An arginine on one strand of YceD, a gammaproteobacterial protein, offers a binder two kinds of chemistry: a charged tip and a long stem to pack against. YceD is our target, and our binder is a helical miniprotein of 64 residues. Every structure and outcome here is computed rather than measured, so real binding may differ.

Target: MLNDSLPKYFDPRKYAHHESAIEGYLPLNQLKELCAVLASDEGDAFIHLDFRVDEDRRYIATGSLKTVVQVVCQRCMDSVSQELAVDLSLAFVYDEEHAKNIPSDYDPVVMTDGEVILADMVEQEIILALPIVAYHEESGCNPTAVKYASSTDDAPDDEQKPNPFSILANFKPSKS

Starting binder: SYTYEMKKLIEDLKAKGVSKEEAMKEYNAFMYEALDKMPEDPAYNKDLDEADKIALEYFKELNQ

A model of the two together, with the target as the first chain:
Amino acid sequence: MLNDSLPKYFDPRKYAHHESAIEGYLPLNQLKELCAVLASDEGDAFIHLDFRVDEDRRYIATGSLKTVVQVVCQRCMDSVSQELAVDLSLAFVYDEEHAKNIPSDYDPVVMTDGEVILADMVEQEIILALPIVAYHEESGCNPTAVKYASSTDDAPDDEQKPNPFSILANFKPSKS
Amino acid sequence: SYTYEMKKLIEDLKAKGVSKEEAMKEYNAFMYEALDKMPEDPAYNKDLDEADKIALEYFKELNQ
Repeated sequence: MLNDSLPKYFDPRKYAHHESAIEGYLPLNQLKELCAVLASDEGDAFIHLDFRVDEDRRYIATGSLKTVVQVVCQRCMDSVSQELAVDLSLAFVYDEEHAKNIPSDYDPVVMTDGEVILADMVEQEIILALPIVAYHEESGCNPTAVKYASSTDDAPDDEQKPNPFSILANFKPSKS
Repeated sequence: SYTYEMKKLIEDLKAKGVSKEEAMKEYNAFMYEALDKMPEDPAYNKDLDEADKIALEYFKELNQ
């Protein structure tokens, strides 16, 4: 039970009843299904999870997942870095039928014989967090400077960005 | 087996008519001990999985 490195398998029920944590780095090149849709397998994902049993007897983990992945820009077809920072709220269930009964603000994770493969779980969460389509910032394929290119930009804020709105609402609109 | 012992626990709890709060305390004690002492063997994991599913059904009935 030394946690100086990430476990390959873990029993969420034990972690939850002991209120244990998982924290560490997982190399992206171990995540084969993810890497099949990335432009590069270099890099790591950082995972932090705190486990507990909630008031309704659910085995839950909350925490965060952070990584930088390289994906294909759909405008120029070259690599673009995509920074992902995801808040995790996971509920561990015994089968898909139990998954249907979990509140929608949790992501269900099905256990196999009381165990979960950490890499598979992290991989699934990263895949769910990938944008459907990725682009370099607006000057096409210049990495970041362009959106602040200042023609009329004066960037999002200085000048006309009258809103305190989150930059997370980059979709046209309705996705925020 | 964990399945047999969980069923027995639930039958005893129903017979006593315990509150949901007391039932949860007994369930927690059962699971904590089982998870702490369970041998590393897939058969024991499968048995405990089934036991816990039975407990979850019992608690669903208590919430109705």

Each trial mutates the baseline, the best design so far. The starting binder has no reliably predicted position on the target.

## Trial 1: Loop and helix

Q: Is M38Y with L48E enhancing, neutral or detrimental for affinity?

A: Detrimental, in the prediction. A binder loop gains an aromatic ring and helix 3 gains a charge. Neither design docks convincingly, so contacts cannot explain the loss.

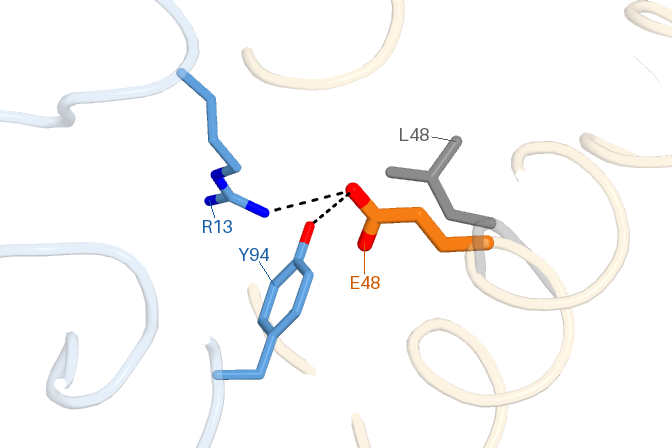
L48E near target R13 and Y94, with the old binder laid onto the new pose (old side chain gray, new orange, target residues blue). These views use one predicted model apiece and draw its polar contacts as dashes; some don't hold up in repeat predictions, and the text doesn't count them.

## Trial 2: Removing a charge

Q: Is the K46Q variant a weaker or stronger partner?

A: Apparently neither, as modelled. Helix 3 loses a positive charge, the placement stays uncertain, and we keep the starting binder.

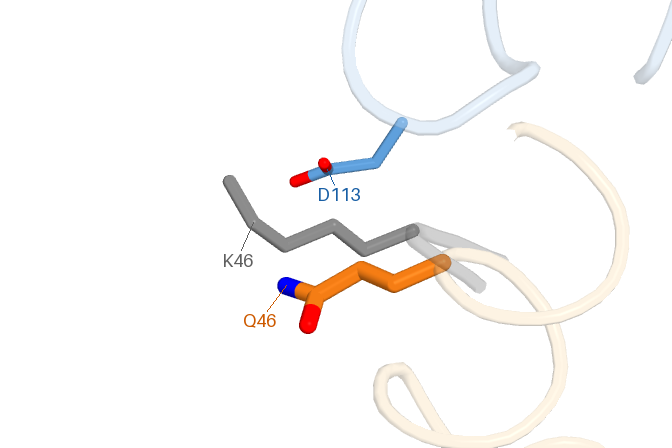
K46Q with target D113.

## Trial 3: Trading polarity

Q: Does binding rise after L48K and D52I?

A: No, predicted binding falls. Helix 3 gains a lysine and exchanges an acid for a hydrophobe, with no dependable contacts to interpret.

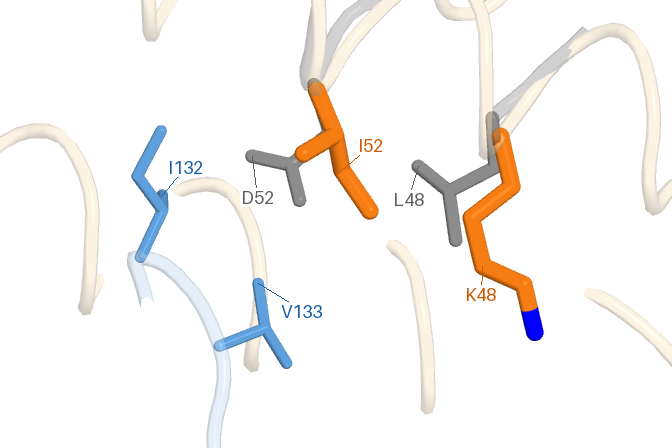
L48K and D52I near target I132 and V133, with the old binder overlaid on the new pose.

## Trial 4: A branched side chain

Q: How would you classify the effect of M31I on affinity?

A: Detrimental, as computed. Isoleucine branches near the backbone and may suit helix 2 less than methionine does, but the docking remains unresolved.

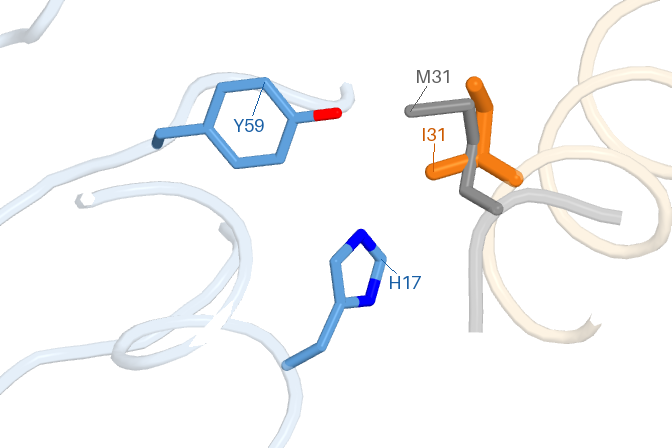
M31I with target H17 and Y59.

## Trial 5: Along helix 2

Q: Do M24V and Y32K make a weaker or stronger partner?

A: Stronger, the prediction suggests, and the binder now takes a definite position. Its K32 rests against target H17 and H18, while its V24 grazes target E55 and R57. We cannot divide the credit, and both mutations enter the baseline.

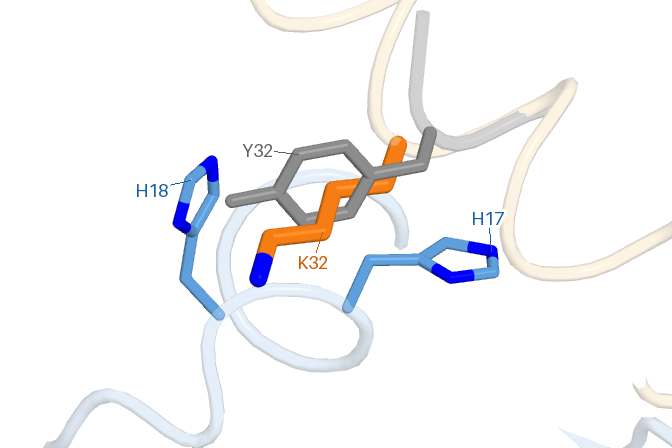
Y32K with target H17 and H18.

## Trial 6: Opposite charges

Q: Does binding rise after L35E and N45K?

A: No, it is predicted to stay about flat. On helix 2, binder L35 lies against target R13, K14 and H17; glutamate leaves R13 but hydrogen-bonds to H17 and H18. On helix 3, binder N45 hydrogen-bonds to target R13 and the D113 backbone, whereas lysine puts a like charge beside R13. Other contacts shift too, including lost packing on target Y94, so gains and losses may cancel. The baseline stays.

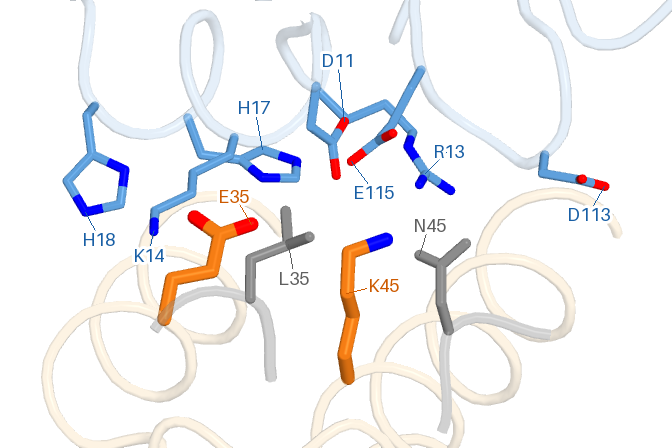
L35E and N45K with target R13, K14, H17, H18 and D113.

## Trial 7: Glycine

Q: Is D36G enhancing, neutral or detrimental?

A: Detrimental to predicted affinity. Binder D36 hydrogen-bonds to target H18. Glycine removes that side chain and may loosen helix 2, either of which could explain why the docking becomes uncertain.

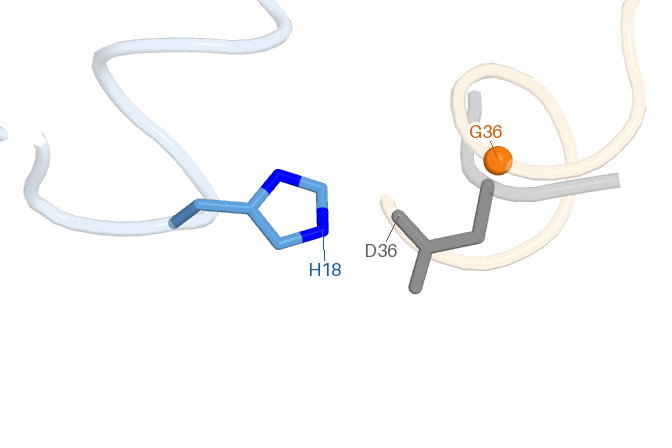
D36G with target H18.

## Trial 8: Two aspartates

Q: Is the variant with D49R and D52Y a weaker or stronger partner?

A: Far weaker, as modelled, with no settled placement. On helix 3, binder D49 forms a salt bridge with target R13, and binder D52 hydrogen-bonds to target Y59 and Y94. The new arginine probably repels R13, and tyrosine may be too bulky, though their effects are not separated.

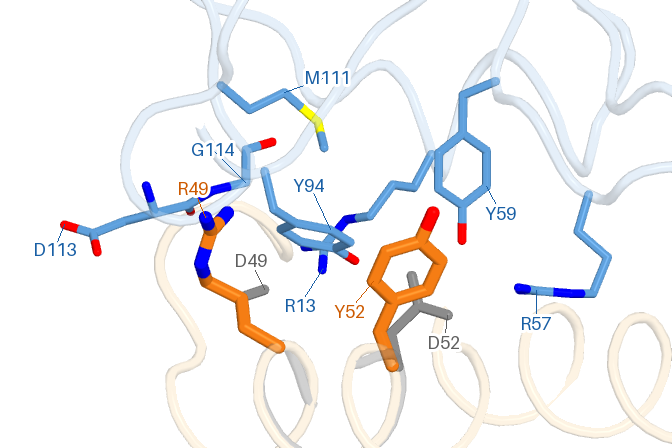
D49R and D52Y laid onto the earlier pose, with target R13, R57, Y59 and Y94.

## Trial 9: Lysine and phenylalanine

Q: Does binding rise after V24K and L35F?

A: No, it is expected to fall, and the binder's position becomes unclear. Lysine brings charge where binder V24 brushes target E55 and R57. Phenylalanine puts a rigid ring where binder L35 meets target R13, K14 and H17. Either could be responsible.

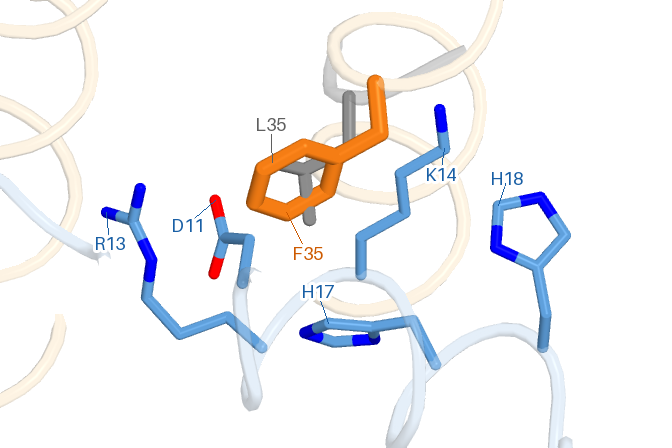
L35F with target R13, K14, H17 and H18.

## Trial 10: An amide on helix 3

Q: How would you classify L48Q?

A: Strongly detrimental, in the prediction. Binder L48 only skims target R13, so direct contact hardly explains why reliable docking disappears. Perhaps leucine helps hold the binder's helices together, which would also fit the earlier losses involving L48E and L48K.

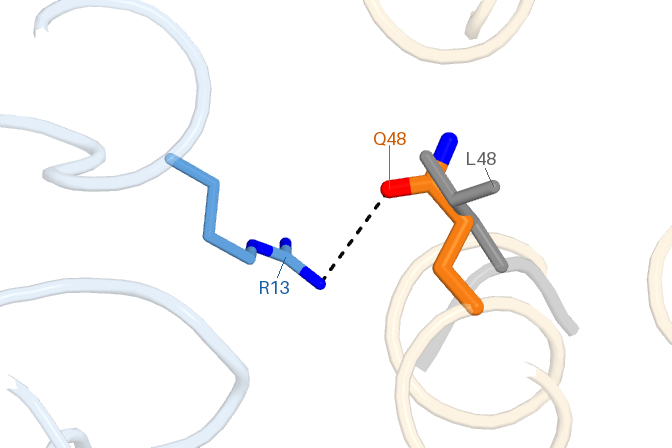
L48Q with target R13.

## Trial 11: Two leucines

Q: Do L35F and L56I make a weaker or stronger partner?

A: Weaker, as computed, and no clear binding arrangement remains. Binder L35 lies on the target helix bearing R13, while binder L56, on helix 3, meets target R57 and H98. Both replacements remain hydrophobic, suggesting that shape matters at one position or both.

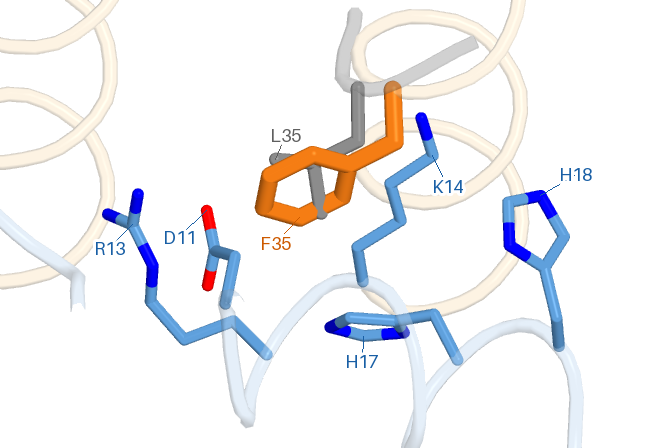
L35F with target D11, R13, K14, H17 and H18.

## Trial 12: An amide on helix 2

Q: Does binding rise after M31Q?

A: No, modelled binding falls. Binder M31 sits against target H17, and the glutamine variant cannot be placed with confidence. Glutamine is similar in length, so methionine's nonpolar character may be what counts.

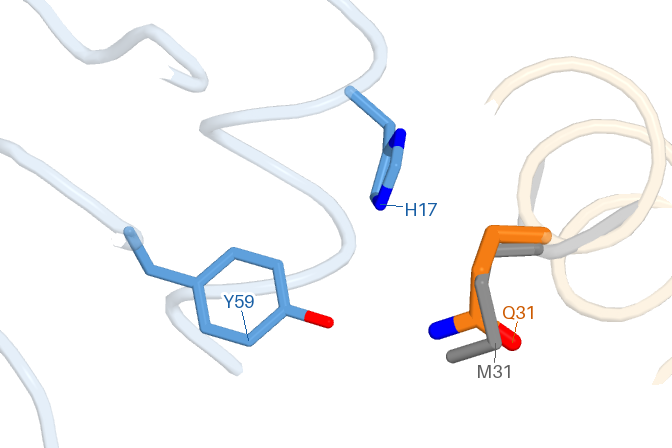
M31Q laid onto the earlier pose, with target H17 and Y59.

## Trial 13: Methionine and asparagine

Q: Is L35M with K53N enhancing, neutral or detrimental?

A: Highly detrimental to predicted affinity, leaving the docking unresolved. Methionine may fit target R13, K14 and H17 less snugly than leucine. On helix 3, asparagine may be too short to reach target Y94 as binder K53 does. We cannot assign the loss to either alone.

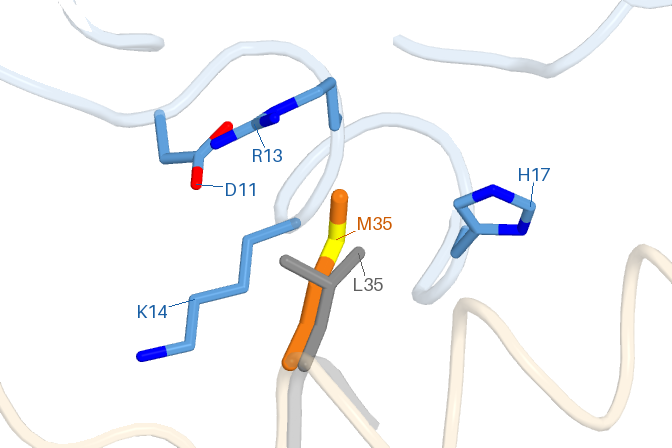
L35M with target D11, R13, K14 and H17.

## Trial 14: Glutamate alone

Q: Is the L35E variant a weaker or stronger partner?

A: Weaker, the prediction indicates. Leucine's packing against target R13, K14 and H17 gives way to an uncertain placement. This mutation is about neutral alongside N45K in trial 6, so its effect seems to depend on context.

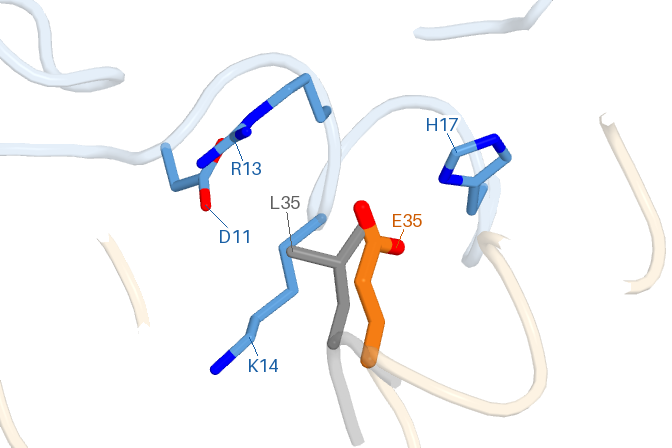
L35E with target D11, R13, K14 and H17.

## Trial 15: Adjacent positions

Q: Does binding rise after M31Y and K32S?

A: No, predicted binding falls sharply, with no trustworthy docking. Binder M31 and K32 both touch target H17, and K32 also reaches target H18. Tyrosine may crowd this patch, while serine may leave it uncovered.

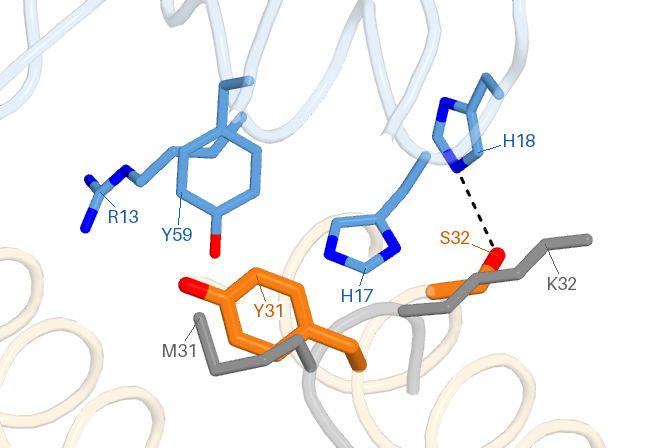
M31Y and K32S with target R13, H17, H18 and Y59.

## Trial 16: An extra carbon

Q: How would you classify V24L?

A: Neutral, as modelled. Leucine packs against target E55 and R57, which valine only brushes. The added contact brings no evident benefit, so the baseline keeps valine.

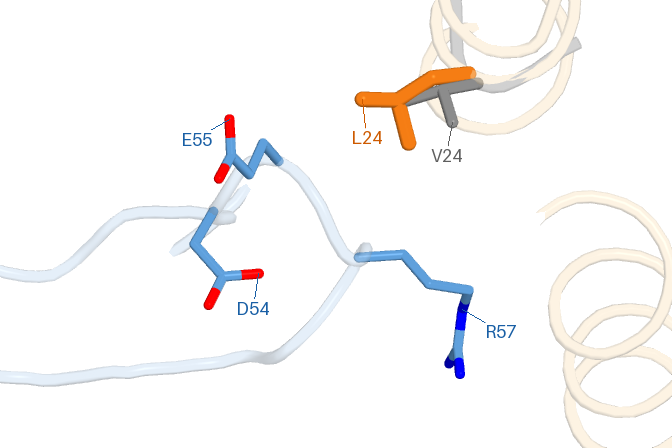
V24L with target D54, E55 and R57.

## Trial 17: Replacing a tyrosine

Q: Is the Y27L variant a weaker or stronger partner?

A: Much stronger, according to the prediction. On helix 2, binder Y27 lies against target R57 and hydrogen-bonds to target Y59; leucine keeps only the packing. Binder N28 now hydrogen-bonds to target R57, and binder L56 and F59 pack against target Y94 and D56, respectively. Meanwhile, binder L35 leaves target H17, and binder N45 loses its bond to target R13. The smaller side chain may let the helices settle better around R57. Y27L joins the baseline.

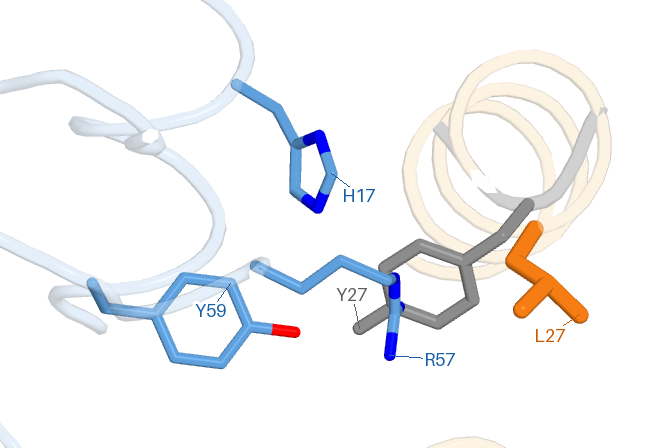
Y27L with target H17, R57 and Y59.

## Trial 18: Replacing a phenylalanine

Q: Does binding rise after F59V?

A: Yes, computed binding rises. On helix 3, binder F59 touches target D56, whereas valine touches both D56 and R57. Binder L56 gains packing on target R57, and binder N63 gains a hydrogen bond to target D56. Removing the ring plausibly lets this end of the helix approach more closely. We carry F59V forward.

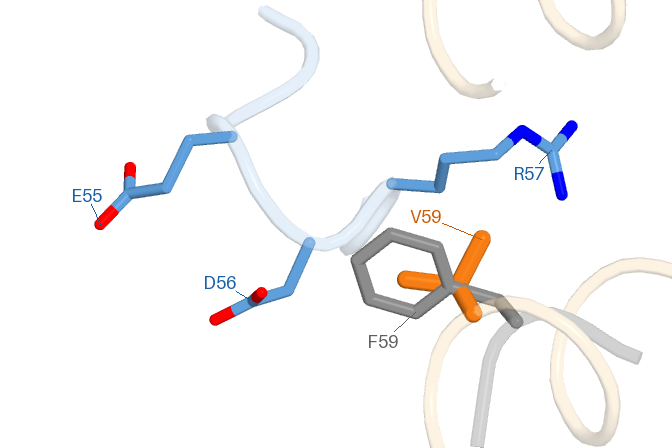
F59V with target E55, D56 and R57.

## Trial 19: Lysine alone

Q: Is N45K enhancing, neutral or detrimental?

A: Neutral for predicted affinity. Binder N45 has no persistent target contact in this baseline, and lysine adds a salt bridge with target E115. The attraction may only repay the cost of ordering and partly dehydrating the two side chains. We keep asparagine.

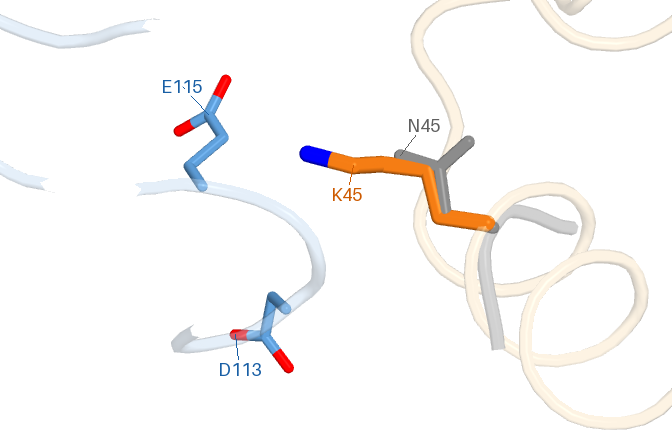
N45K with target D113 and E115.

## What this target wants

The best design carries M24V, Y27L, Y32K and F59V. It has a confidently modelled interface and is predicted to bind far better than the start.

Final binder: SYTYEMKKLIEDLKAKGVSKEEAVKELNAFMKEALDKMPEDPAYNKDLDEADKIALEYVKELNQ

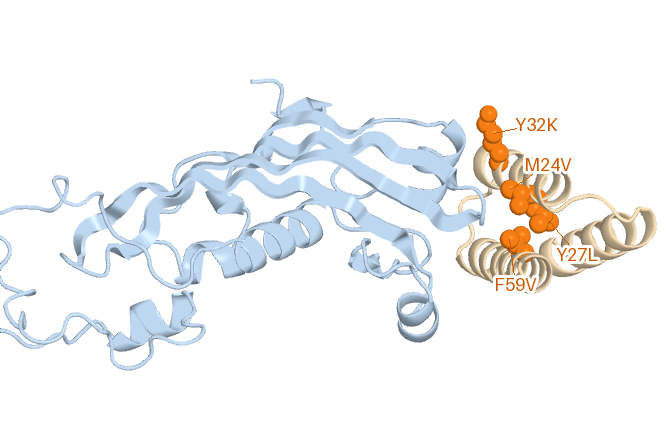
The whole final complex, with the target pale blue, the binder pale orange and the side chains that differ from the start as orange spheres.

The predictions favor surrounding target R57, our opening arginine, with modestly sized aliphatic side chains. Binder V24, L27, L56 and V59 pack against it, while binder N28 supplies a hydrogen bond and binder D52 a salt bridge. Next door, target D56 pairs with binder K20 and hydrogen-bonds to binder N63.

They also favor keeping the acids on helix 3: binder D49 pairs with target R13, and binder D52 hydrogen-bonds to target Y59 and Y94. Beside them, the long side chain of binder K53 rests on target Y94 and H98. On helix 2, binder K32 covers target H17, binder L35 meets target R13 and K14, and binder D36 hydrogen-bonds to target H18.

On the binder, the predictions argue against the original aromatic rings at 27 and 59, glycine at 36, polar replacements for L48, and the substitutions tried for M31 and L35. An added salt bridge or extra packing need not help. The clearest predicted gains from single mutations come from smaller hydrophobic side chains beside target R57.